A lysine on one of the target's helices is the landmark of this site, offering a binder both a hydrocarbon stem to lean on and a charged tip to pair with. The target is a lysozyme inhibitor LprI family protein from Pseudomonadaceae, and the binder is a helical miniprotein of 79 residues. Every structure and binding effect here is computed, and nothing has been measured.

Target sequence: MNTKEKTSIALLILALPLLGQATENPCTEIKVSQHVAQCAKYRKDKSDTLLNLTYKNTFEKIKIQYINHSKLSRQYTETLKTAQRAWLRLRDADCKLEAFQIEETAEAYQTTLDNCTTKLNYDRIKFLDEVTANI

Starting binder: LSSSERMNLEIFRDQAEYYLDEARRSNSPLEIRRLRDSLRGAAERFLRLAGSSEELAAEIRETYEQTLARLERIERERE

Backbone model:
């Protein structure tokens, strides 16, 4: 009995990412500070998803546009990778700077990092879309 | 893997390497714990993008587990 239940639990564990998507949106009703932190994390995770999709789309547009110019395509995509890595480091440093006066163990520290990250992610999404708008 | 799936995997691996680089620069176990949480969030996002592709999902999980182990080692070294 317990072995079968452990096996069933293991199968459900493999599906946990999909079940997490069914979790109620914490931003729909904010009543306490805990909901503010949960909402900030939720918004940051959504903005990270969109940033990753935008970055991939930028990569794909370059590869398609330069399909007959493989050396230039490679140089352009390497420039994109270099820019993205530098921007990620700047984003996280700026958000730590914004949160500097908050105790690192406080809930408000992570909330500030998440809100800052979200704001800068949307700025970067706009920039990446603009980069490929002229090609 | 398809060309699109290889691109997804490359992007996730680059992100995982970013978290490792930031952990190596950090002297704060709390910051490194936050980097572990960021890695888990990224893995979850890329697993959703894998959809029904078990081959891509397996590669993402492998990278996640290897990177997590390395982050945990760095975190212990900073304690």
């Amino acid at each position: 009995m317990n072995t079968k239940e452990k096996t069933s639990i293991a199968l459900l564990i493999l599906a946990l990412p999909l079940l997490g998507q069914a979790t109620e949106n914490p931003c729909t009703e904010i009543k306490v500070s805990q909901h503010v932190a949960q909402c900030a994390k939720y918004r940051k995770d959504k903005s990270d998803t969109l940033l990753n999709l935008t970055y991939k789309n930028t990569f794909e547009k370059i590869k398609i546009q330069y399909i007959n110019h493989s050396k230039l395509s490679r140089q352009y995509t390497e420039t994109l990778k270099t820019a993205q890595r530098a921007w990620l480091r700047l984003r996280d440093a700026d958000c730590k700077l914004e949160a500097f006066q908050i105790e690192e163990t406080a809930e408000a520290y992570q909330t500030t990092l998440d809100n800052c990250t979200t704001k800068l992610n949307y700025d970067r999404i706009k920039f990446l879309d603009e980069v490929t708008a002229n090609i | 893997l398809s060309s699109s799936e290889r691109m997804n995997l490359e992007i996730f691996r680059d992100q995982a390497e970013y978290y490792l680089d930031e952990a190596r620069r950090s002297n704060s176990p709390l910051e490194i714990r936050r980097l572990r949480d960021s890695l888990r969030g990224a893995a979850e996002r890329f697993l959703r993008l894998a959809g029904s592709s078990e081959e891509l999902a397996a590669e993402i999980r492998e990278t996640y587990e290897q990177t997590l182990a390395r982050l945990e080692r760095i975190e212990r070294e900073r304690e």

That lysine is target Lys56. The binder's first helix runs past it toward target Leu88 and Arg89, while the second reaches from target Glu104 to Asp45. Every swap is in the binder, and each mutant is compared with the parent, the best design so far.

## Mutant 1

What happens with Tyr18Leu + Ser28Gln, in the first helix and the following loop?

Result: A large predicted loss. In the parent, Tyr18 rests against target Leu88 and Arg89 and hydrogen-bonds to Asp92 and the Leu88 backbone, while Ser28 only grazes target Glu104. The mutant cannot be placed reliably. Leucine's lack of a hydroxyl is a plausible cause, but the two swaps are not separated here.

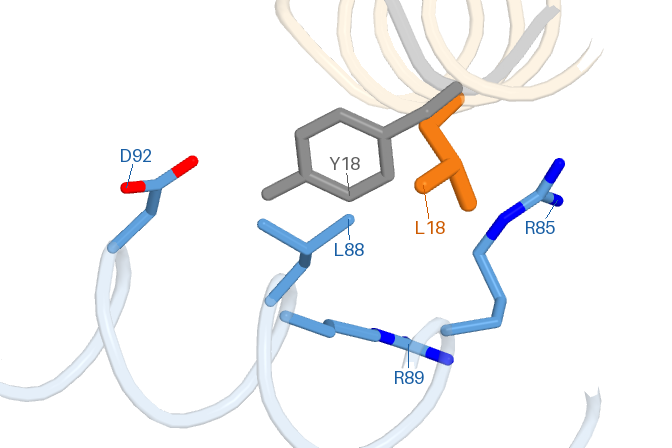
Tyr18Leu laid onto the parent's pose near target Arg85, Leu88, Arg89 and Asp92, with the old side chain gray, the new one orange and target residues blue. Dashes in these pictures mark polar contacts in a single prediction; the description keeps to bonds found in a majority of the models.

## Mutant 2

How does the second helix respond to Glu31Lys + Arg45Pro?

Result: Predicted affinity decreases sharply, and no dependable pose emerges. Glu31 forms a salt bridge with target Lys96, and Arg45 with target Asp45 and Asp48. Lysine would put like charges together, while proline removes a charge and tends to break helices. Either could be responsible.

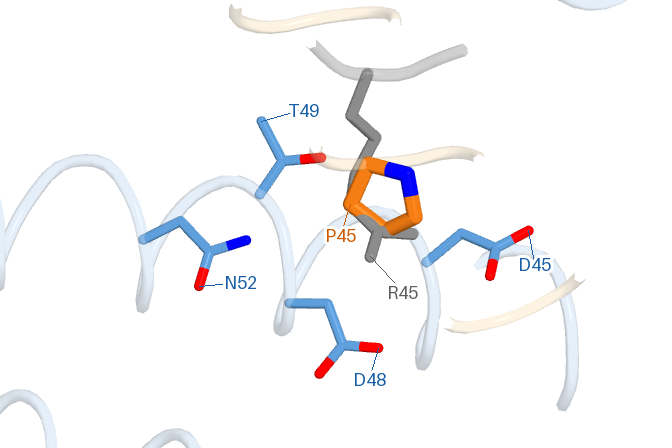
Arg45Pro beside target Asp45, Asp48, Thr49 and Asn52.

## Mutant 3

What about Tyr18Leu + Asp21Pro, about one helical turn apart?

Result: The predicted loss is large, with no trustworthy placement. Tyr18's hydrogen bonds to the target are again forfeited. Asp21 has no steady partner in this parent, but a proline there could distort the first helix, so the blame remains undivided.

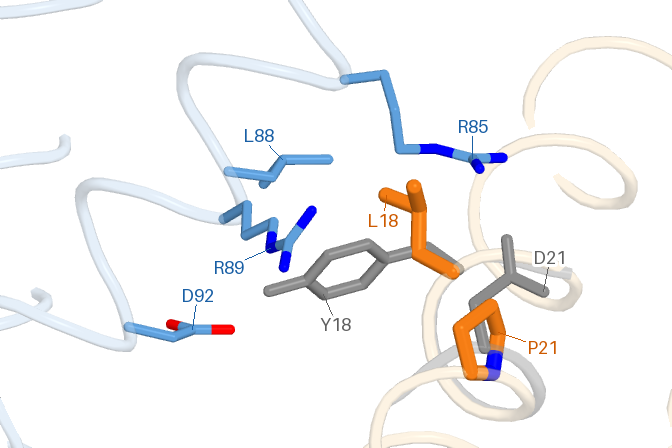
Tyr18Leu + Asp21Pro laid onto the parent's pose near target Arg85, Leu88, Arg89 and Asp92.

## Mutant 4

What does Leu30Ala do near the start of the second helix?

Result: A large predicted gain. Leu30 only brushes target Glu104 and Thr105, whereas alanine nestles against Glu104. The pose shifts, Arg34 gains a salt bridge with target Glu104, and Met7 reaches target Lys63. The smaller side chain probably lets the binder settle more snugly against this loop. The mutant becomes the parent.

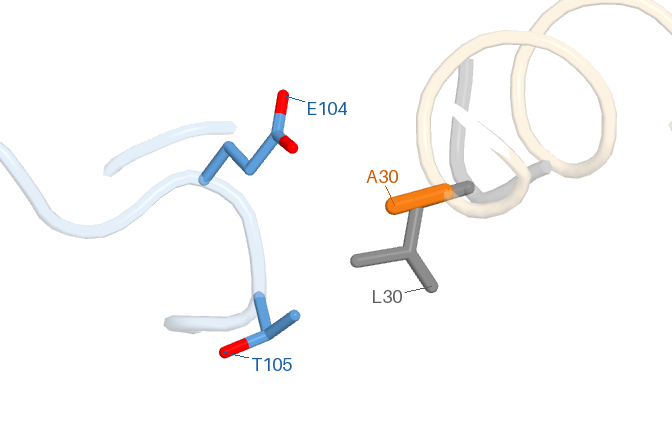
Leu30Ala beside target Glu104 and Thr105.

## Mutant 5

What follows from Glu44Arg, a charge reversal in the second helix?

Result: Predicted affinity decreases steeply, and the binder finds no convincing position. Glu44 has no lasting contact with the target, so the contacts do not explain this outcome.

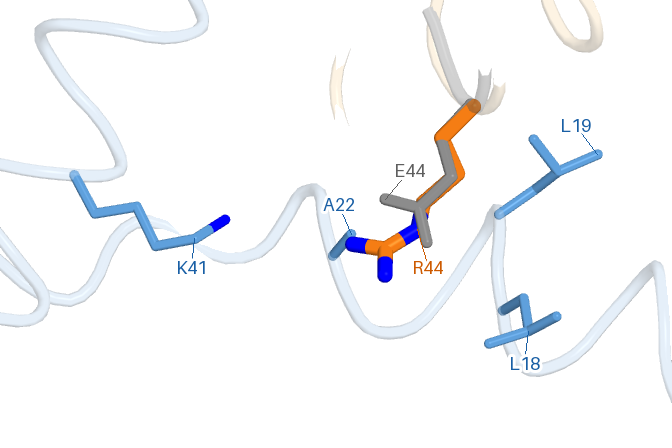
Glu44Arg laid onto the parent's pose near target Leu18, Leu19, Ala22 and Lys41.

## Mutant 6

How does the first helix take Glu10Lys + Ile11Leu + Tyr18His + Asp21Ser?

Result: A large predicted loss, in a different pose. In the parent, Glu10 and Asp21 form salt bridges with target Lys81 and Arg85, and Ile11 lies against target Tyr55 and Lys56. Now Lys10 meets target Lys46, Leu11 target Thr49 and His18 target Tyr122, while Ser21 has no steady partner. Losing the acids and the tyrosine together may leave too little to hold the original arrangement.

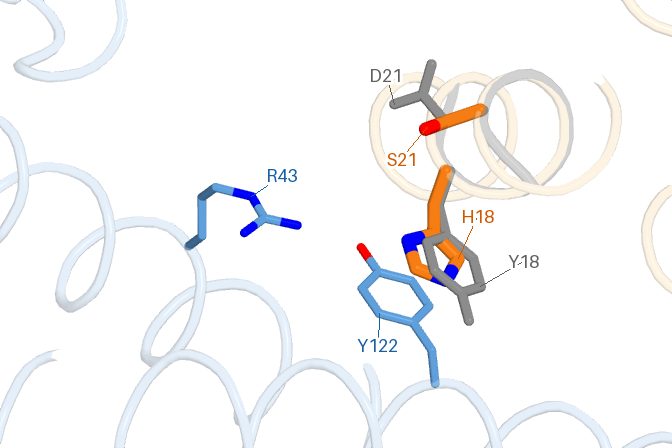
Tyr18His + Asp21Ser near target Arg43 and Tyr122, with the old binder laid onto the new pose.

## Mutant 7

What comes of neutralizing two acids with Asp14Ala + Glu22Gln?

Result: Predicted affinity decreases greatly, and the placement becomes uncertain. Asp14 has a backbone hydrogen bond with target Arg85, and Glu22 skims target Arg89. Those light contacts explain little, though negative charge may be useful beside these arginines.

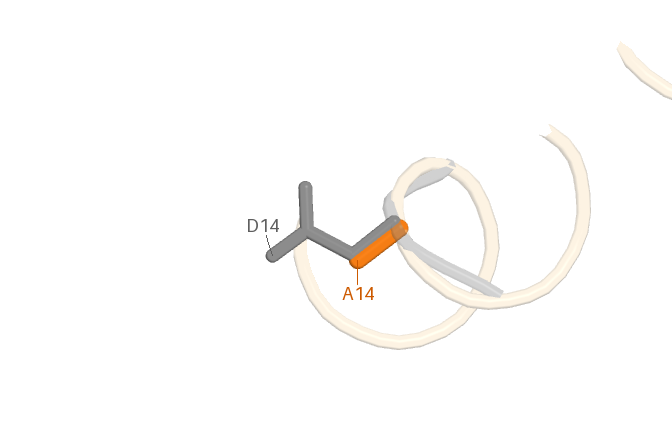
Asp14Ala laid onto the parent's pose, with no target residue close enough to be drawn.

## Mutant 8

What if the second helix trades a ring for an amide, in Phe46Gln?

Result: Predicted affinity is essentially unchanged. Phe46 leans on target Asn52, which glutamine hardly reaches. The ring's contact with this polar residue apparently adds little. The parent stays.

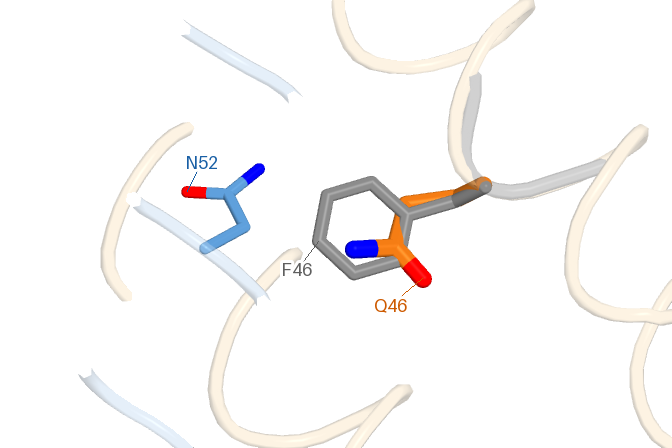
Phe46Gln beside target Asn52.

## Mutant 9

Where does Gln15Glu + Glu22Tyr + Arg40His + Arg61Glu, spread over three helices, lead?

Result: To a large predicted loss, without a reliable pose. Gln15 and Glu22 only graze target Asn52 and Arg89 respectively, and neither binder arginine has a steady target partner. Every swap alters charge, but the contacts identify no cause.

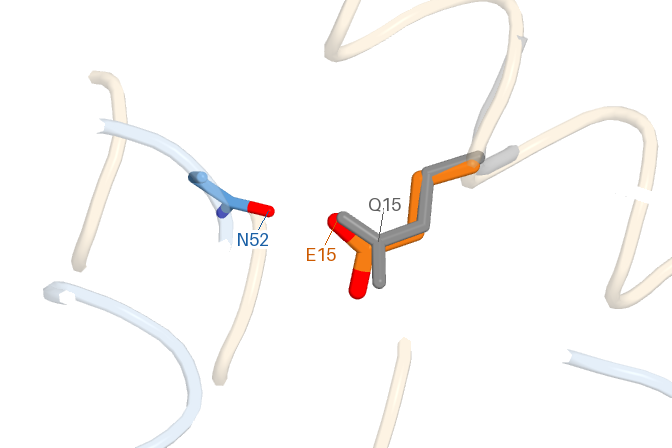
Gln15Glu laid onto the parent's pose near target Asn52.

## Mutant 10

What is the effect of Ser4Gln + Glu10Val, early in the first helix?

Result: Predicted affinity decreases sharply, and the complex is poorly defined. Ser4 hydrogen-bonds to target Lys56, and Glu10 pairs with target Lys81. Glutamine may be too long to reproduce the first link, and valine cannot make the second. Their separate costs are unknown.

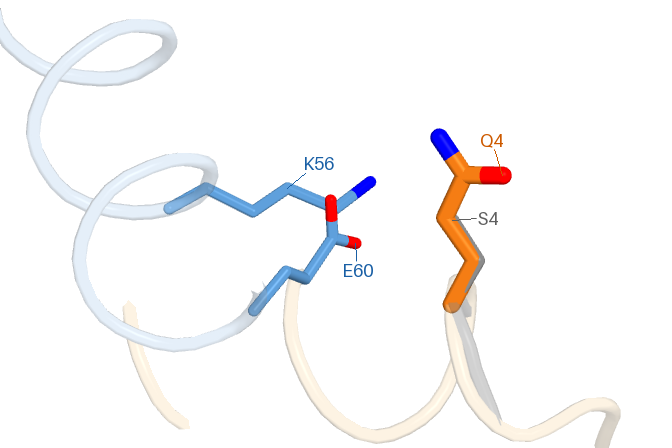
Ser4Gln laid onto the parent's pose near target Lys56 and Glu60.

## Mutant 11

How does Met7Phe + Glu17Asp + Arg25Met + Glu31Arg fare?

Result: The predicted loss is large, and no credible pose is found. Met7 lies across target Lys56, Phe59, Glu60 and Lys63, where a rigid ring might fit poorly. Glu17 and Arg25 merely sit near target Arg85 and Arg89. Glu31Arg turns the partner of target Lys96 positive, as in mutant 2, which is suggestive without isolating it.

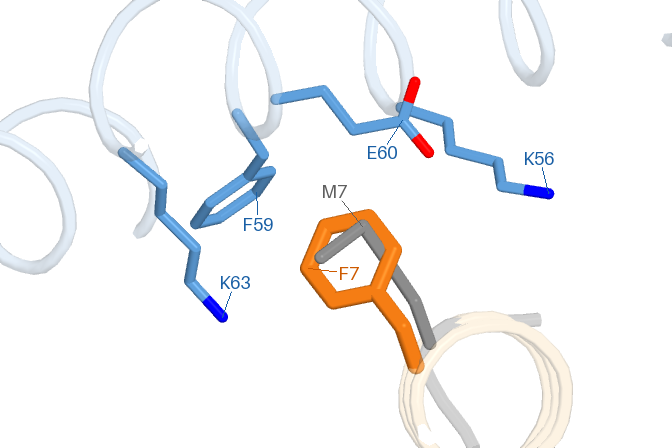
Met7Phe laid onto the parent's pose near target Lys56, Phe59, Glu60 and Lys63.

## Mutant 12

What should we expect from Ile11Ala + Arg25His + Arg40Lys + Phe46Met?

Result: A large predicted loss, with the binder's position unresolved. Ile11 covers target Tyr55 and Lys56, and alanine would probably leave a gap. Arg25 sits near the like charge of target Arg89, Arg40 has no steady partner, and Phe46 has already proved replaceable by glutamine. That makes position 11 a suspect, though an unconfirmed one.

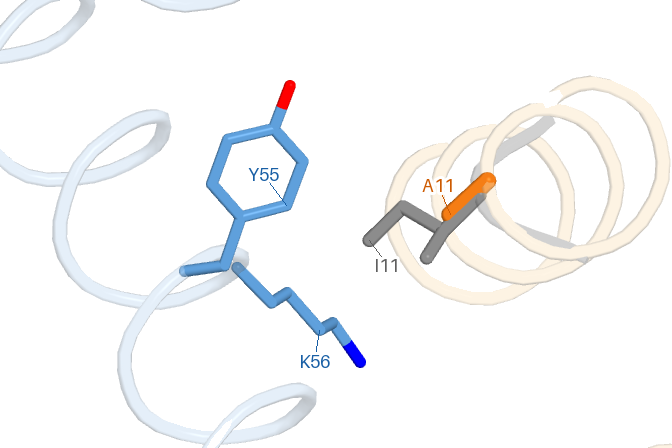
Ile11Ala laid onto the parent's pose near target Tyr55 and Lys56.

## Mutant 13

What does Tyr18Leu do on its own?

Result: Predicted affinity decreases steeply, and this swap suffices to lose a dependable pose. Tyrosine fits among target Arg85, Leu88, Arg89 and Asp92, hydrogen-bonding to Asp92 and the Leu88 backbone. Leucine is hydrophobic too, but has neither the flat ring nor the hydroxyl. This spot appears to need more than a greasy side chain.

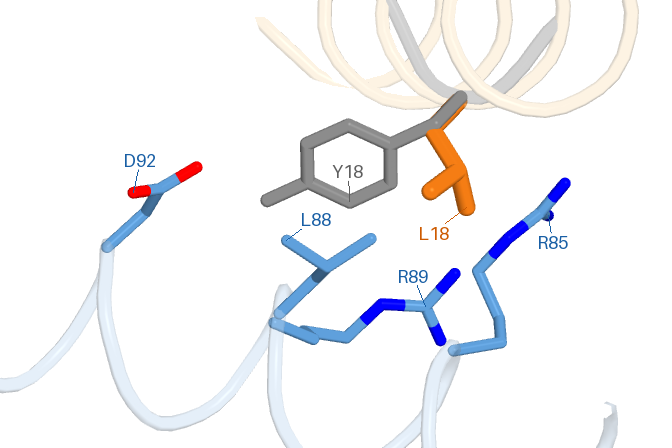
Tyr18Leu laid onto the parent's pose near target Arg85, Leu88, Arg89 and Asp92.

## Mutant 14

What happens when Pro29Ala changes the start of the second helix?

Result: A large predicted loss. Neither residue steadily touches the target, yet Ala30 loses its contact with target Glu104, and Met7 its contact with target Lys63. Both arose with Leu30Ala. Proline often suits the first turn of a helix, and here it may hold the backbone in the shape that allows that fit.

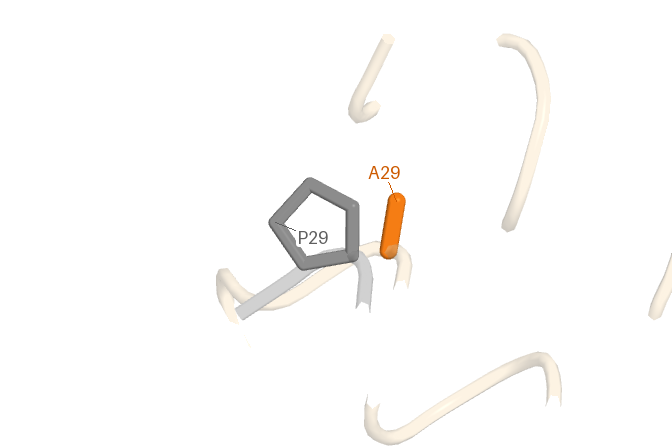
Pro29Ala, with no target residue close enough to be drawn.

## Mutant 15

How does the binder respond to Ser4Gly + Glu22Asp + Arg25Met + Ala30Asp?

Result: Predicted affinity decreases greatly, and the binder docks differently. Ser4's hydrogen bond to target Lys56 and Ala30's contact with target Glu104 disappear. Met25 has no steady partner, and Asp22 pairs with target Lys126, whereas Glu22 lay near target Arg89. Asp30 might be repelled by Glu104 in the original pose, but the other swaps could also contribute.

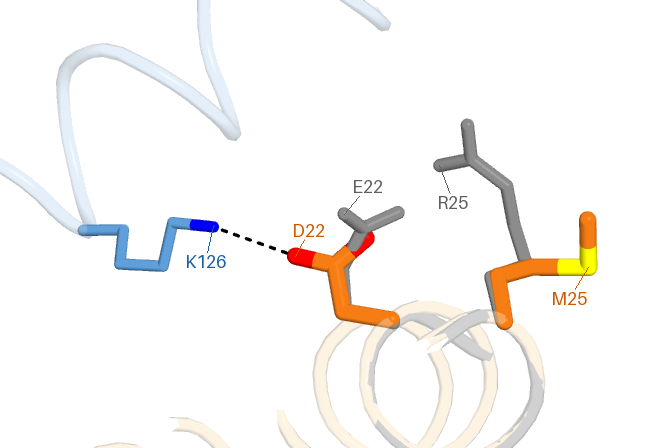
Glu22Asp + Arg25Met near target Lys126, with the old binder laid onto the new pose.

## Mutant 16

What comes of changing two neighbors with Met7Leu + Asn8Asp?

Result: Predicted affinity increases. Leu7 keeps methionine's contacts with target Lys56, Phe59 and Glu60, giving up Lys63. Asp8 still lies against target Lys56, but replaces asparagine's hydrogen bond with a salt bridge. Farther along, Arg25 settles against target Arg89. The new charge pair is an attractive explanation, although neither swap is tested alone. Both pass into the new parent.

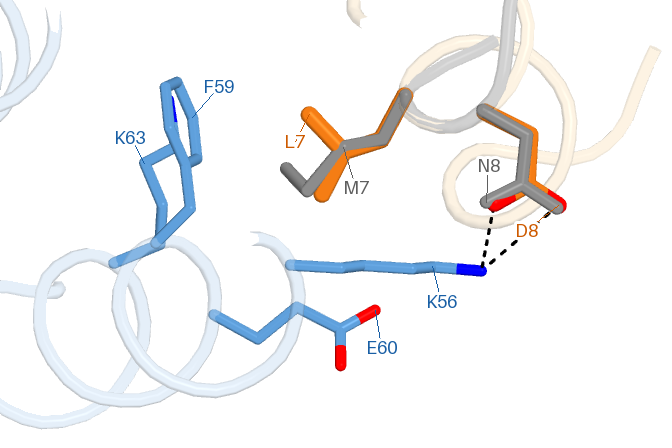
Met7Leu + Asn8Asp beside target Lys56, Phe59, Glu60 and Lys63.

## Mutant 17

What does the charge reversal Arg34Glu do in the second helix?

Result: A clear predicted loss. Arg34 binds target Glu104 through a salt bridge and a hydrogen bond to its backbone, and lies along target Tyr109 and Gln110. Glutamate only brushes Tyr109. Ser28 and Ala30 also lose hold of target Glu104, and Tyr18 its packing against target Asp92. The arginine seems to fasten this whole end of the interface.

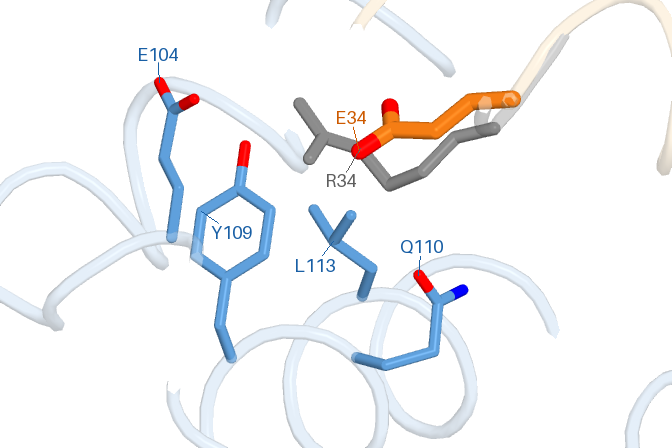
Arg34Glu beside target Glu104, Tyr109, Gln110 and Leu113.

## Mutant 18

What is the effect of Ile11Phe + Gln15Tyr + Ala42Gln + Glu65Val, across three helices?

Result: A clear predicted gain. Phe11 keeps isoleucine's contacts with target Tyr55 and Lys56 and adds Phe59, although Leu7 comes away from Lys56. Where Gln15 grazed target Leu88, Tyr15 presses against it and against target Asn52, to which it also hydrogen-bonds. Gln42 makes another hydrogen bond to Asn52, which alanine could not. Position 65 has no steady target contact before or after. Fuller packing and new polar links plausibly share the credit, and all four swaps are kept.

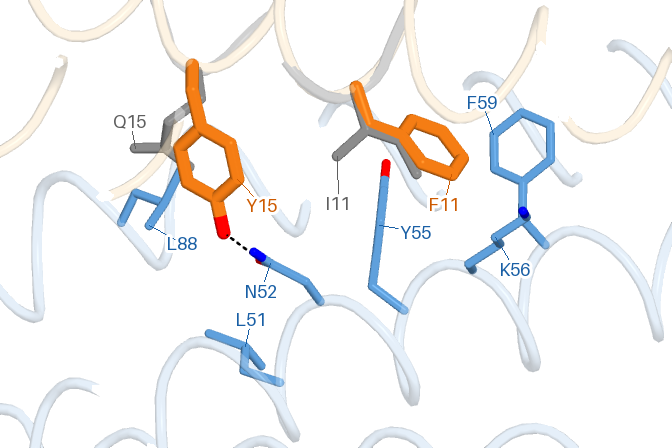
Ile11Phe + Gln15Tyr beside target Leu51, Asn52, Tyr55, Lys56, Phe59 and Leu88.

## What this target wants

The best design is mutant 18, carrying Met7Leu + Asn8Asp + Ile11Phe + Gln15Tyr + Leu30Ala + Ala42Gln + Glu65Val. It has a confidently modelled interface and a large predicted gain over the start.

Final binder: LSSSERLDLEFFRDYAEYYLDEARRSNSPAEIRRLRDSLRGQAERFLRLAGSSEELAAEIRETYVQTLARLERIERERE

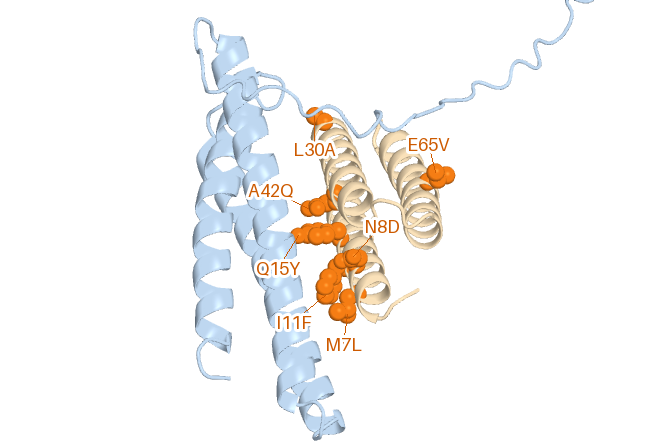
The final complex, with the target pale blue, the binder pale orange and side chains that differ from the start as orange spheres.

The predictions most clearly favor four binder features, each tested singly: tyrosine at 18 for target Leu88 and Asp92, arginine at 34 and a small alanine at 30 for target Glu104, and proline at 29 beside them.

On evidence from combined swaps, they favor serine at 4 and aspartate at 8 for target Lys56, leucine at 7 and phenylalanine at 11 against target Phe59, and tyrosine at 15 and glutamine at 42 for target Asn52. The favored design also keeps acids at 10, 21 and 31, facing target Lys81, Arg85 and Lys96, and arginine at 45, facing target Asp45 and Asp48. Position 46 tolerates glutamine.

The predictions argue against leucine at 18 or 30, glutamate at 34, alanine at 29 and arginine at 44, and less directly against reversing paired charges or putting proline within a helix. As positions 29 and 44 show, a residue with no steady target contact can still matter to predicted binding.